Recognition of a Burkholderiaceae cupin by a helical minibinder

The target is a cupin from Burkholderiaceae, or possibly one domain of it: MCECPLCNWEASTKIRPVDVKFLVNPEAPDGVQSANLIGNVKKTGFYVARFKLPAHAQQPAHTHPDDRTYTVISGTMYSGVGDKFDPEKLIELPPGSFYNMPKDMPHFSWTRQGEVIMQVTGHGPSGFAYCDPADDPRNKR

The starting design is a minibinder of 80 residues: GEDAANLTPEEAQELMDEVEEDLEDVPPAEVEAFNQEFLALMANPGDPDEAAERMVARLRPLVRNPRRYRRLKRWLFARR

Predicted starting complex, target first:
Amino acid sequence: MCECPLCNWEASTKIRPVDVKFLVNPEAPDGVQSANLIGNVKKTGFYVARFKLPAHAQQPAHTHPDDRTYTVISGTMYSGVGDKFDPEKLIELPPGSFYNMPKDMPHFSWTRQGEVIMQVTGHGPSGFAYCDPADDPRNKR
Amino acid sequence: GEDAANLTPEEAQELMDEVEEDLEDVPPAEVEAFNQEFLALMANPGDPDEAAERMVARLRPLVRNPRRYRRLKRWLFARR
Repeated sequence: MCECPLCNWEASTKIRPVDVKFLVNPEAPDGVQSANLIGNVKKTGFYVARFKLPAHAQQPAHTHPDDRTYTVISGTMYSGVGDKFDPEKLIELPPGSFYNMPKDMPHFSWTRQGEVIMQVTGHGPSGFAYCDPADDPRNKR
Repeated sequence: GEDAANLTPEEAQELMDEVEEDLEDVPPAEVEAFNQEFLALMANPGDPDEAAERMVARLRPLVRNPRRYRRLKRWLFARR
């Protein structure tokens, strides 16, 4: 029997794009906004969240403590694997693209010219650890 | 002021969780207006006390206790 709280859903959830409620997070670099659609990325259990990343935003190499899947909802994301940002390793991912990042796998990304909306699933509590501590805005003074 | 204190990352996260909960019943368009004002303040905060007052004033019609969010001002704007 599944122990996930979401395995015994009692109702269906339907959310149109205009009803997704993105909220800024001062801990998120470059003005990234987030919205939880199912569960919560900070809490135990399955979650589905969306992230709105502004144009020209680079996400330095980082890891997550949970396995994640990513779907590009709008815009074009550039994602690469490695513990240091390297634009030559980026793969272009237009709307509809899917990819995964295993637990603790270092990766980085870039929105380049436009805003990107990503949908992300995983099992919380999730987190965000920079491969280079100097890239962590929480370590700035 | 004296009521503004530096927050640990954990305390700042708890306050942001409270913002998220307080905005749960607010329509998306109004939350987006708040997002844009917040981002503008982060980019050009000016005087921290004035920025905090503008943020509280913006939250006042949306949440029950906007004054609790004054604690975020020193943490957010001291990071400039």

The site consists mostly of loops. The target's Leu23, Val24 and Pro26 offer a nonpolar surface, among its polar Lys21, Asn25 and Glu27, while a second loop carries Asn40, Lys42 and Lys43. The binder meets this surface mainly with its first two helices and the loop between them. All structures and outcomes described here are computed predictions, plausible but untested by experiment. Each trial modifies the best design so far, called the reference, and is compared with it.

Trial 1 makes Pro9Leu and Gln13Ser in the binder's first helix. Pro9 has no lasting contact, and Gln13 rests against the target's Lys42. By the model's reckoning, the variant is a stronger binder, and it becomes the reference. Leu9 lies against the target's Pro26 and Glu27, and Ser13 hydrogen-bonds to its Asn25, Glu27 and Lys42. Binder Asp17 gains a hydrogen bond to target Asn25, and binder Glu21 a salt bridge to target Lys43. Together the substitutions seem to seat the helix more closely.

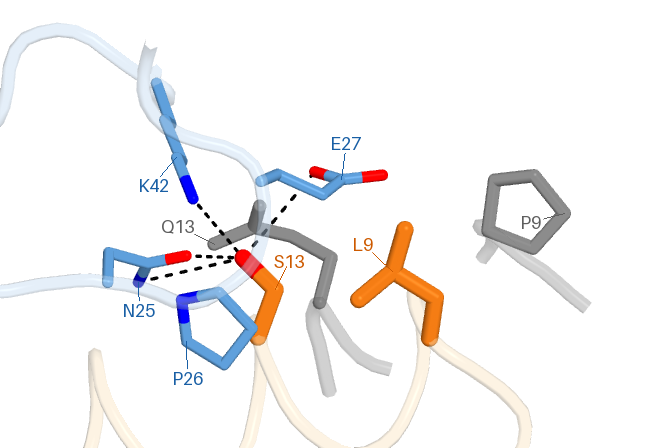
Gln13Ser and Pro9Leu, with old side chains in gray, new ones in orange, and target Asn25, Pro26, Glu27 and Lys42 in blue. Only one of the repeated predictions is pictured each time, with dashes for its possible hydrogen bonds; the text counts only contacts that most of the models share.

Trial 2 combines Val19Leu and Val26Asp. Val19, in the first helix, grazes target Leu23, and the loop residue Val26 bonds through its backbone to target Lys21. The predicted effect on binding is strongly unfavorable. The model finds no reliable placement for the binder, so contacts cannot show which substitution is responsible.

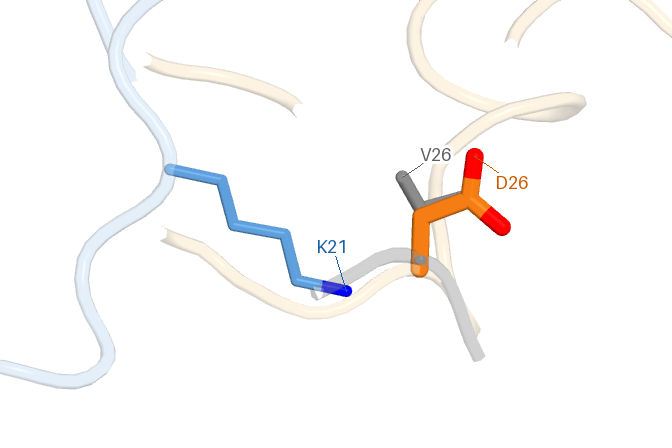
Val26Asp beside the target's Lys21.

Trial 3 makes Ala12His and Pro28Val. Ala12 lightly touches target Pro26, and Pro28, in the second helix, leans on target Lys21. Following these substitutions, the modelled complex shows impaired binding. His12 packs against target Pro26 and Val28 reaches target Asp19 as well as Lys21, but binder Ser13 and Asp17 lose their hydrogen bonds to target Asn25. The added packing apparently does not repay that loss.

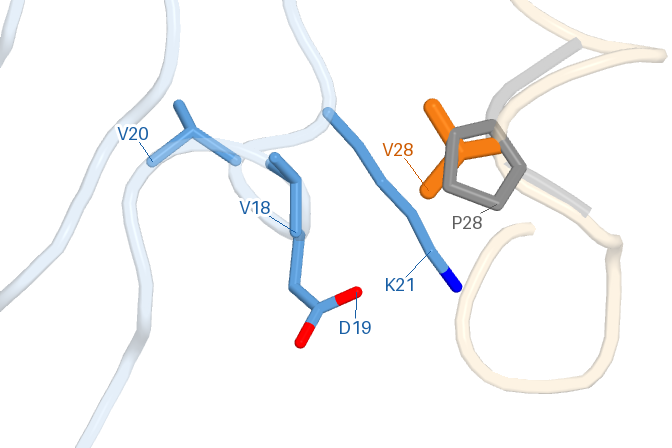
Pro28Val with target Val18, Asp19, Val20 and Lys21.

Trial 4 is Phe38Tyr alone, in the second helix, where the phenyl ring covers target Val24 and Pro26. The model rates the variant a weaker binder than the reference. Tyrosine keeps Val24 but leaves Pro26, and binder Ser13 lets go of target Asn25, although contacts form elsewhere. In this background, accommodating the hydroxyl may disturb the first helix.

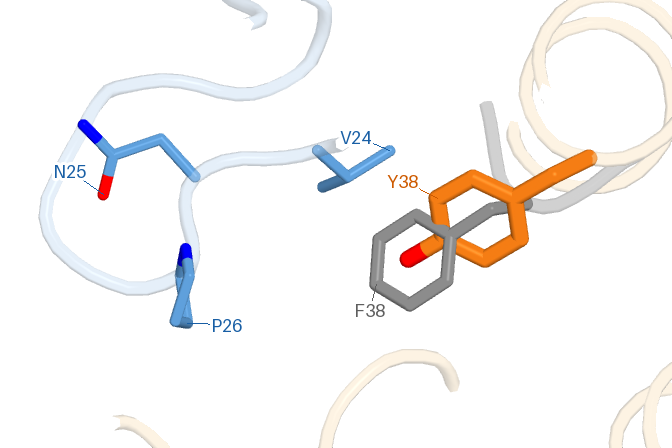
Phe38Tyr with target Val24, Asn25 and Pro26.

Trial 5 makes Met16Leu in the first helix, where methionine spans target Leu23 and Pro26. The computed effect on binding is unfavorable. Leucine touches the same residues, yet the bonds from binder Ser13 and Asp17 to target Asn25 disappear. A branched side chain probably fits less readily than flexible methionine and displaces its polar neighbors.

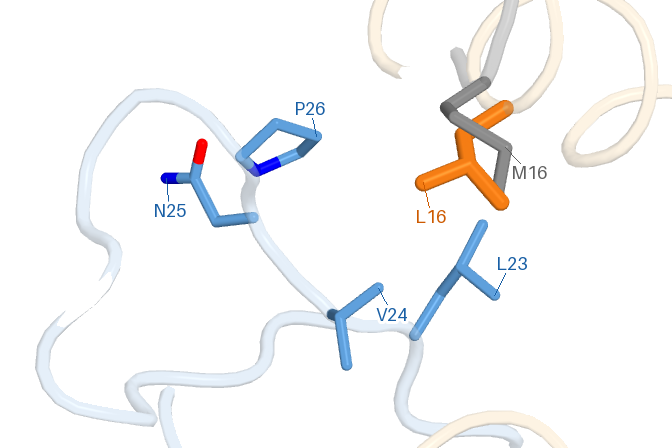
Met16Leu with target Leu23, Val24, Asn25 and Pro26.

Trial 6 pairs Ser13Gln with Phe38Tyr. The serine bonds to target Asn25, Glu27 and Lys42, and the phenylalanine lies over target Val24 and Pro26. With both changes, predicted binding is severely impaired, and no dependable arrangement of the complex emerges. Glutamine may be too long to reproduce serine's bonds, though its effect is not isolated.

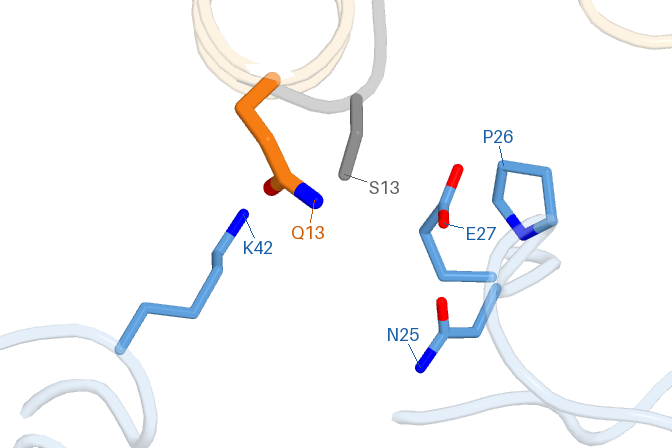
Ser13Gln with target Asn25, Pro26, Glu27 and Lys42.

Trial 7 is Glu20Ala, in the first helix. The glutamate hydrogen-bonds to the side chain and backbone of target Asn36. The model judges the variant a stronger binder, and it becomes the reference. Alanine merely brushes target Leu23, so new contacts do not explain the gain. Possibly the glutamate's bonds fail to repay the cost of confining a long polar side chain and stripping its water.

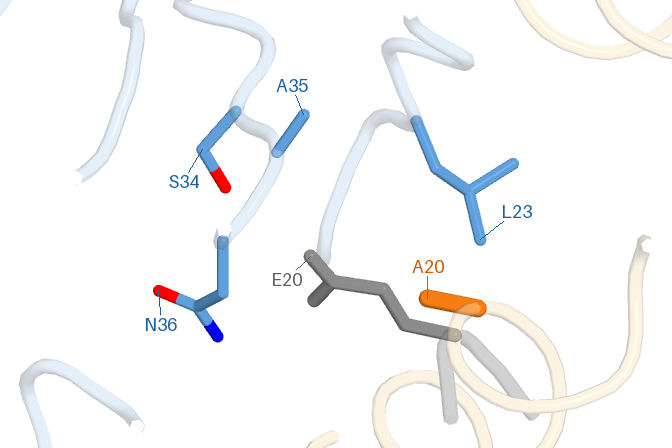
Glu20Ala with target Leu23, Ser34, Ala35 and Asn36.

Trial 8 makes Leu9Pro, replacing the leucine that rests on target Pro26 and Glu27. The expected effect on binding is strongly unfavorable. Proline only skims Glu27, and binder Ser13 and Asp17 lose hydrogen bonds to the same target loop, with Asp17 now bonding to target Asn40. This single reversion suggests that leucine's packing holds the neighboring polar contacts in register.

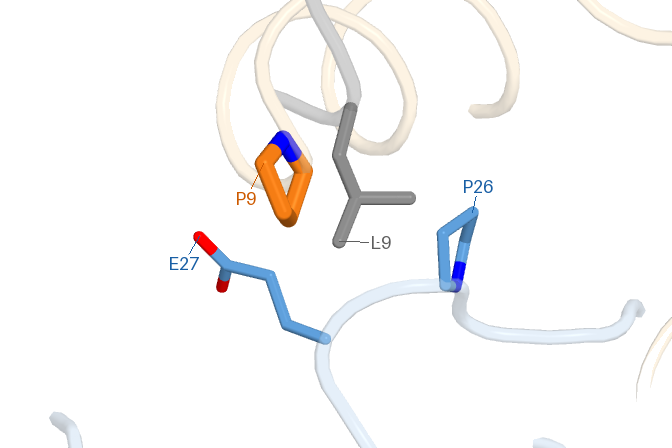
Leu9Pro with target Pro26 and Glu27.

Trial 9 combines Ala20Gln and Phe38Tyr. Ala20 scarcely reaches target Leu23, while Phe38 covers target Val24 and Pro26. After these substitutions, computed binding is greatly impaired, and the model cannot settle on a binding mode. A long side chain at position 20 may again be a burden, but the tyrosine could also contribute.

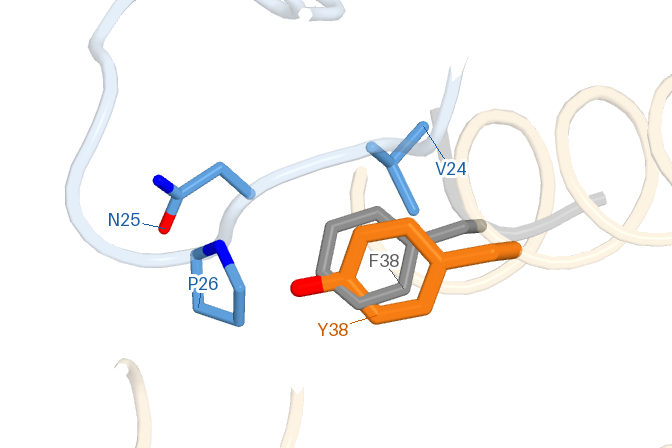
Phe38Tyr beside the target's Val24, Asn25 and Pro26.

Trial 10 combines Asp3Ser and Phe38Tyr. Asp3, in the binder's amino-terminal loop, makes no persistent contact, and Phe38 again sits on target Val24 and Pro26. By the model's estimate, the variant binds more strongly, and both substitutions enter the reference. Ser3 remains uninvolved and Tyr38 touches only Val24, so the contacts leave the gain unexplained. The contrast with trial 4 could reflect Ser3, the presence of Ala20, or both.

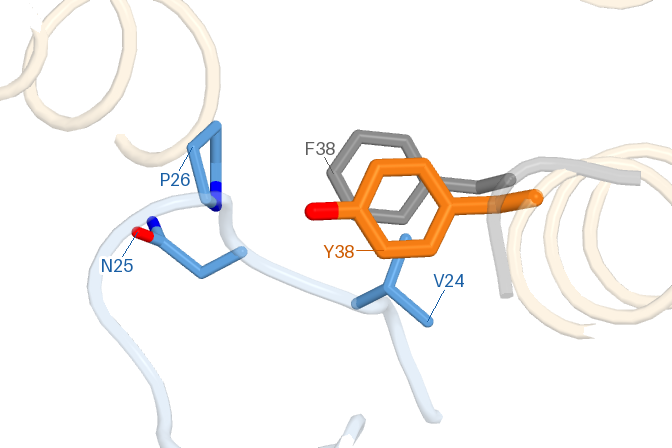
Phe38Tyr with target Val24, Asn25 and Pro26.

Trial 11 makes Leu9Gln and Ser13Met. Leu9 packs against target Pro26 and Glu27, and Ser13 bonds to target Asn25 and Glu27. The predicted effect on binding is strongly unfavorable. Gln9 only grazes target Arg138, Met13 touches Glu27 without hydrogen bonding, and binder Met16 and Asp17 also lose contacts. The helix seems to need its nonpolar and polar groups in their previous order.

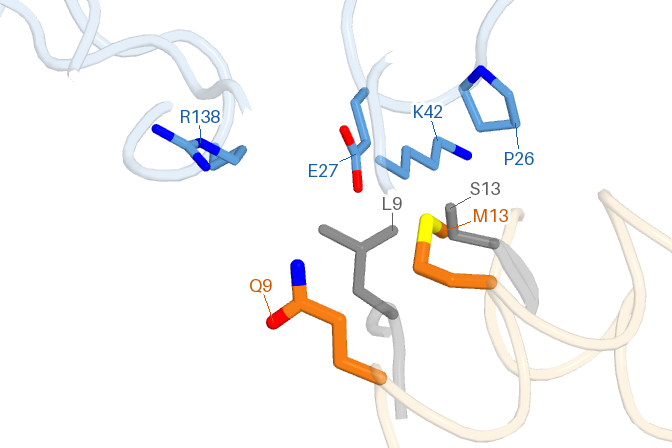
Ser13Met and Leu9Gln with target Pro26, Glu27, Lys42 and Arg138, the old binder laid onto the new pose.

Trial 12 is Ala40Glu, at a second-helix position with no regular target contact. Following the substitution, the modelled complex shows essentially unchanged binding, and the reference keeps alanine. Glutamate also finds no partner, presumably because it faces solvent.

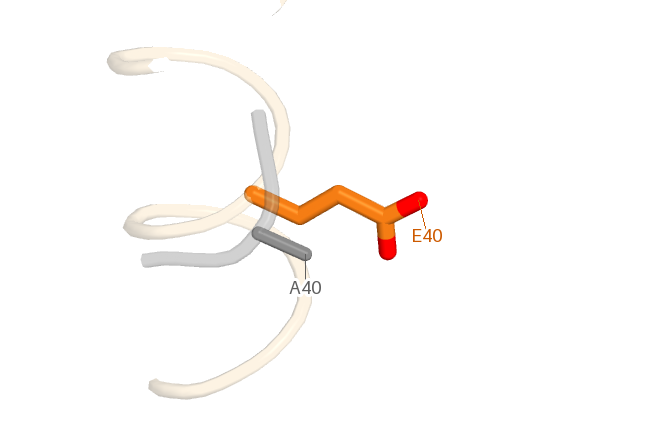
Ala40Glu, with no target residue near enough to draw.

Trial 13 makes Leu23Tyr and Tyr38Thr. The binder's own Leu23, in the connecting loop, packs against target Lys21 and bonds to it through the backbone, while Tyr38 rests on target Val24. The model rates the variant a much weaker binder. Tyr23 contacts target Lys21 and Leu23, and Thr38 retains Val24, but the first helix loses contacts with target Asn25 and Glu27. Redistributing bulk in this way may loosen that helix.

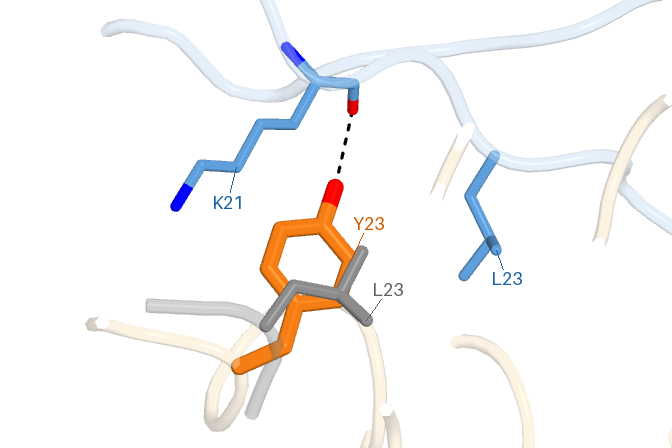
Binder Leu23Tyr with the target's Lys21 and Leu23.

Trial 14 is Met55Ala, in the third helix, where methionine has no stable contact with the target. The computed effect on binding is favorable, and the variant becomes the reference. Alanine makes no contact either, but binder Ala12, Pro28 and Val31 now pack against target Pro26, Asp19 and Lys21, respectively. The benefit is probably indirect, perhaps through a small adjustment among the binder's helices.

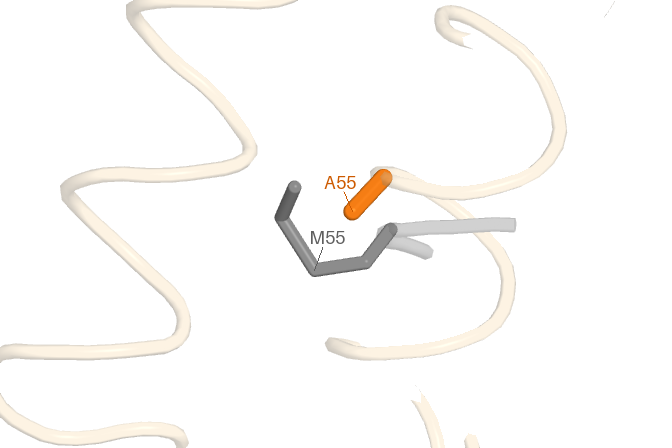
Met55Ala, with no target residue close enough to appear.

Trial 15 makes Ser13Ala and Leu39Ala. Ser13 bonds to target Asn25, Glu27 and Lys42, and Leu39, in the second helix, lies against target Val24 and Gly31. After both changes, predicted binding is impaired. Ala13 fits against target Pro26 and Glu27 without the hydrogen bonds, and Ala39 falls out of contact. Either the missing hydroxyl or the lost nonpolar surface could account for the decline.

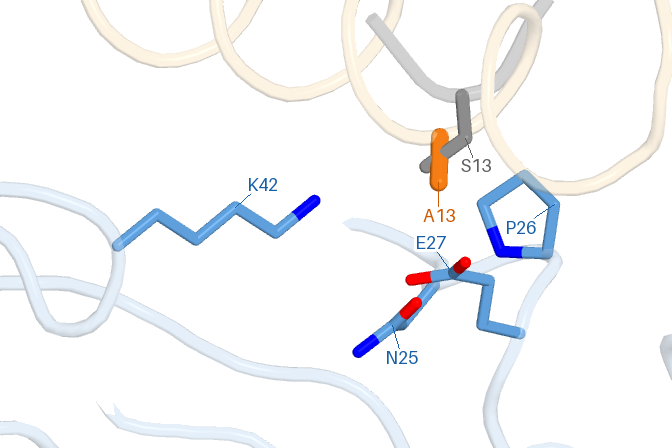
Ser13Ala with target Asn25, Pro26, Glu27 and Lys42.

Trial 16 makes Leu23Asn and Glu24Leu in the binder's connecting loop. Both original residues bond through their backbones to target Lys21, and the leucine also packs against it. By the model's reckoning, the variant binds far more weakly. The backbone bonds survive but the packing goes, suggesting that covering the lysine's hydrocarbon stem matters. Removing a negative charge near that lysine may also contribute.

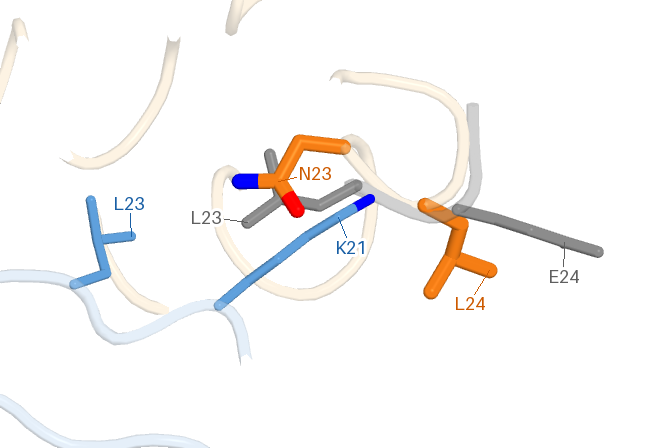
Binder Leu23Asn and Glu24Leu with the target's Lys21 and Leu23.

Trial 17 pairs Ala12Ser with Leu62Gly. Ala12 sits on target Pro26, and Leu62, in the third helix, just reaches target Leu23. The expected effect on binding is strongly unfavorable. Ser12 bonds to target Glu27, Gly62 makes no lasting contact, and the binder shifts, separating its Leu9 from target Pro26 and breaking bonds from its Ser13 to target Asn25 and Glu27. The new hydroxyl may compete for Glu27, while glycine may destabilize its helix.

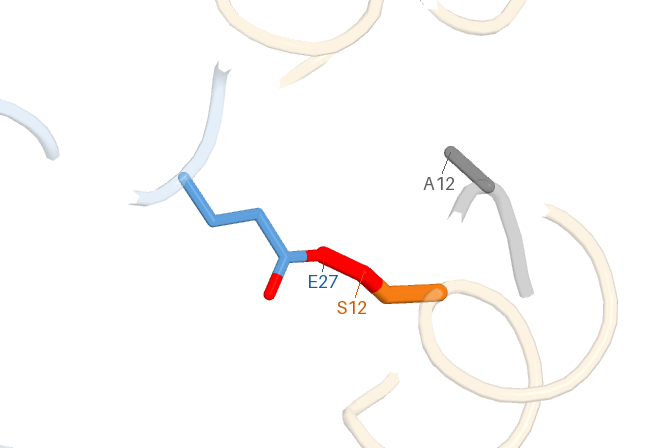
Ala12Ser with target Glu27, the old binder laid onto the new pose.

Trial 18 is Glu10Asp, at a first-helix position in marginal contact with target Glu27. Following the substitution, modelled binding is about the same, and the reference stands. Aspartate places its negative charge near that of Glu27, but water may screen the repulsion at this edge of the interface.

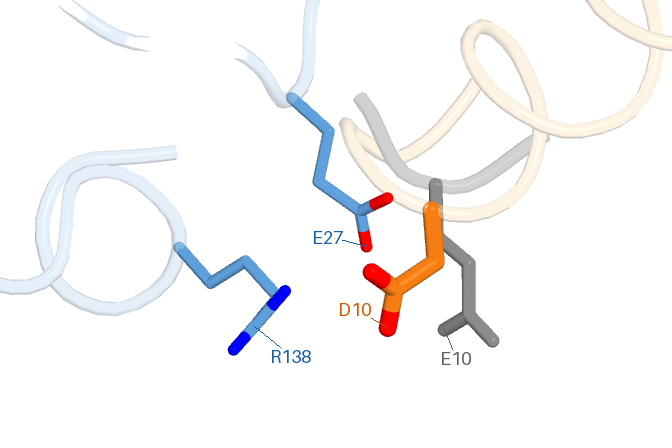
Glu10Asp with target Glu27 and Arg138.

Trial 19 makes Ser13Gln and Ala55Met. Ser13 bonds to target Asn25, Glu27 and Lys42, whereas Ala55 lies outside the interface. The model judges the variant a much weaker binder and gives it no trustworthy placement. This agrees with a preference for small residues at both positions, without separating their contributions.

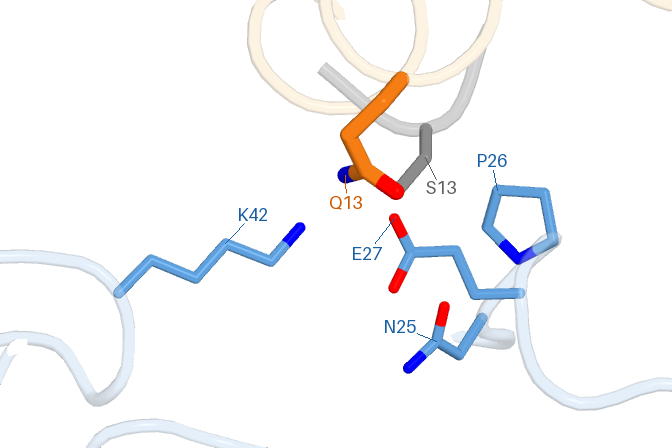
Ser13Gln beside the target's Asn25, Pro26, Glu27 and Lys42.

The best design overall is the variant from trial 14, carrying Asp3Ser, Pro9Leu, Gln13Ser, Glu20Ala, Phe38Tyr and Met55Ala. It is predicted to bind far better than the starting design, and its interface is modelled with confidence. Its sequence is: GESAANLTLEEASELMDEVAEDLEDVPPAEVEAFNQEYLALMANPGDPDEAAERAVARLRPLVRNPRRYRRLKRWLFARR

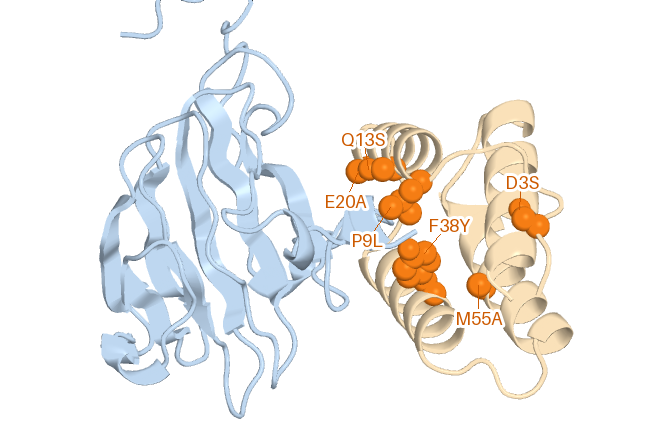
The final complex, with the target in pale blue, the binder in pale orange, and side chains that differ from the start as orange spheres.

The predictions favor a binder whose first helix fits closely against the target's Asn25, Pro26 and Glu27. Leucine at position 9 and methionine at 16 supply nonpolar packing, each supported by a single substitution, with alanine at 12 between them. Serine at 13 and aspartate at 17 supply hydrogen bonds to target Asn25, whose loss recurs among variants predicted to be weaker. Acidic residues at 17 and 21 complement the target's Lys42 and Lys43. Alanine is favored at 20 and, away from the interface, at 55.

In the favored arrangement, the binder's loop holds target Lys21 through backbone bonds from positions 23, 24 and 26, with leucine at 23 packed alongside. Binder Val31, Phe34 and Leu39 cover the target's Leu23 and Val24, binder Asn35 bonds to the backbone of target Phe22 and Val24, and binder Trp75 rests on target Pro26, although none of these is tested alone. Position 38 carries an aromatic ring, with the merit of tyrosine dependent on context. The predictions argue against proline at 9, leucine at 16 and glutamate at 20 and, on the less certain evidence of paired substitutions, against long side chains at 13 and polar replacements at 9, 12 or 23. Added contacts appear to be worth little when they cost the first helix its fit.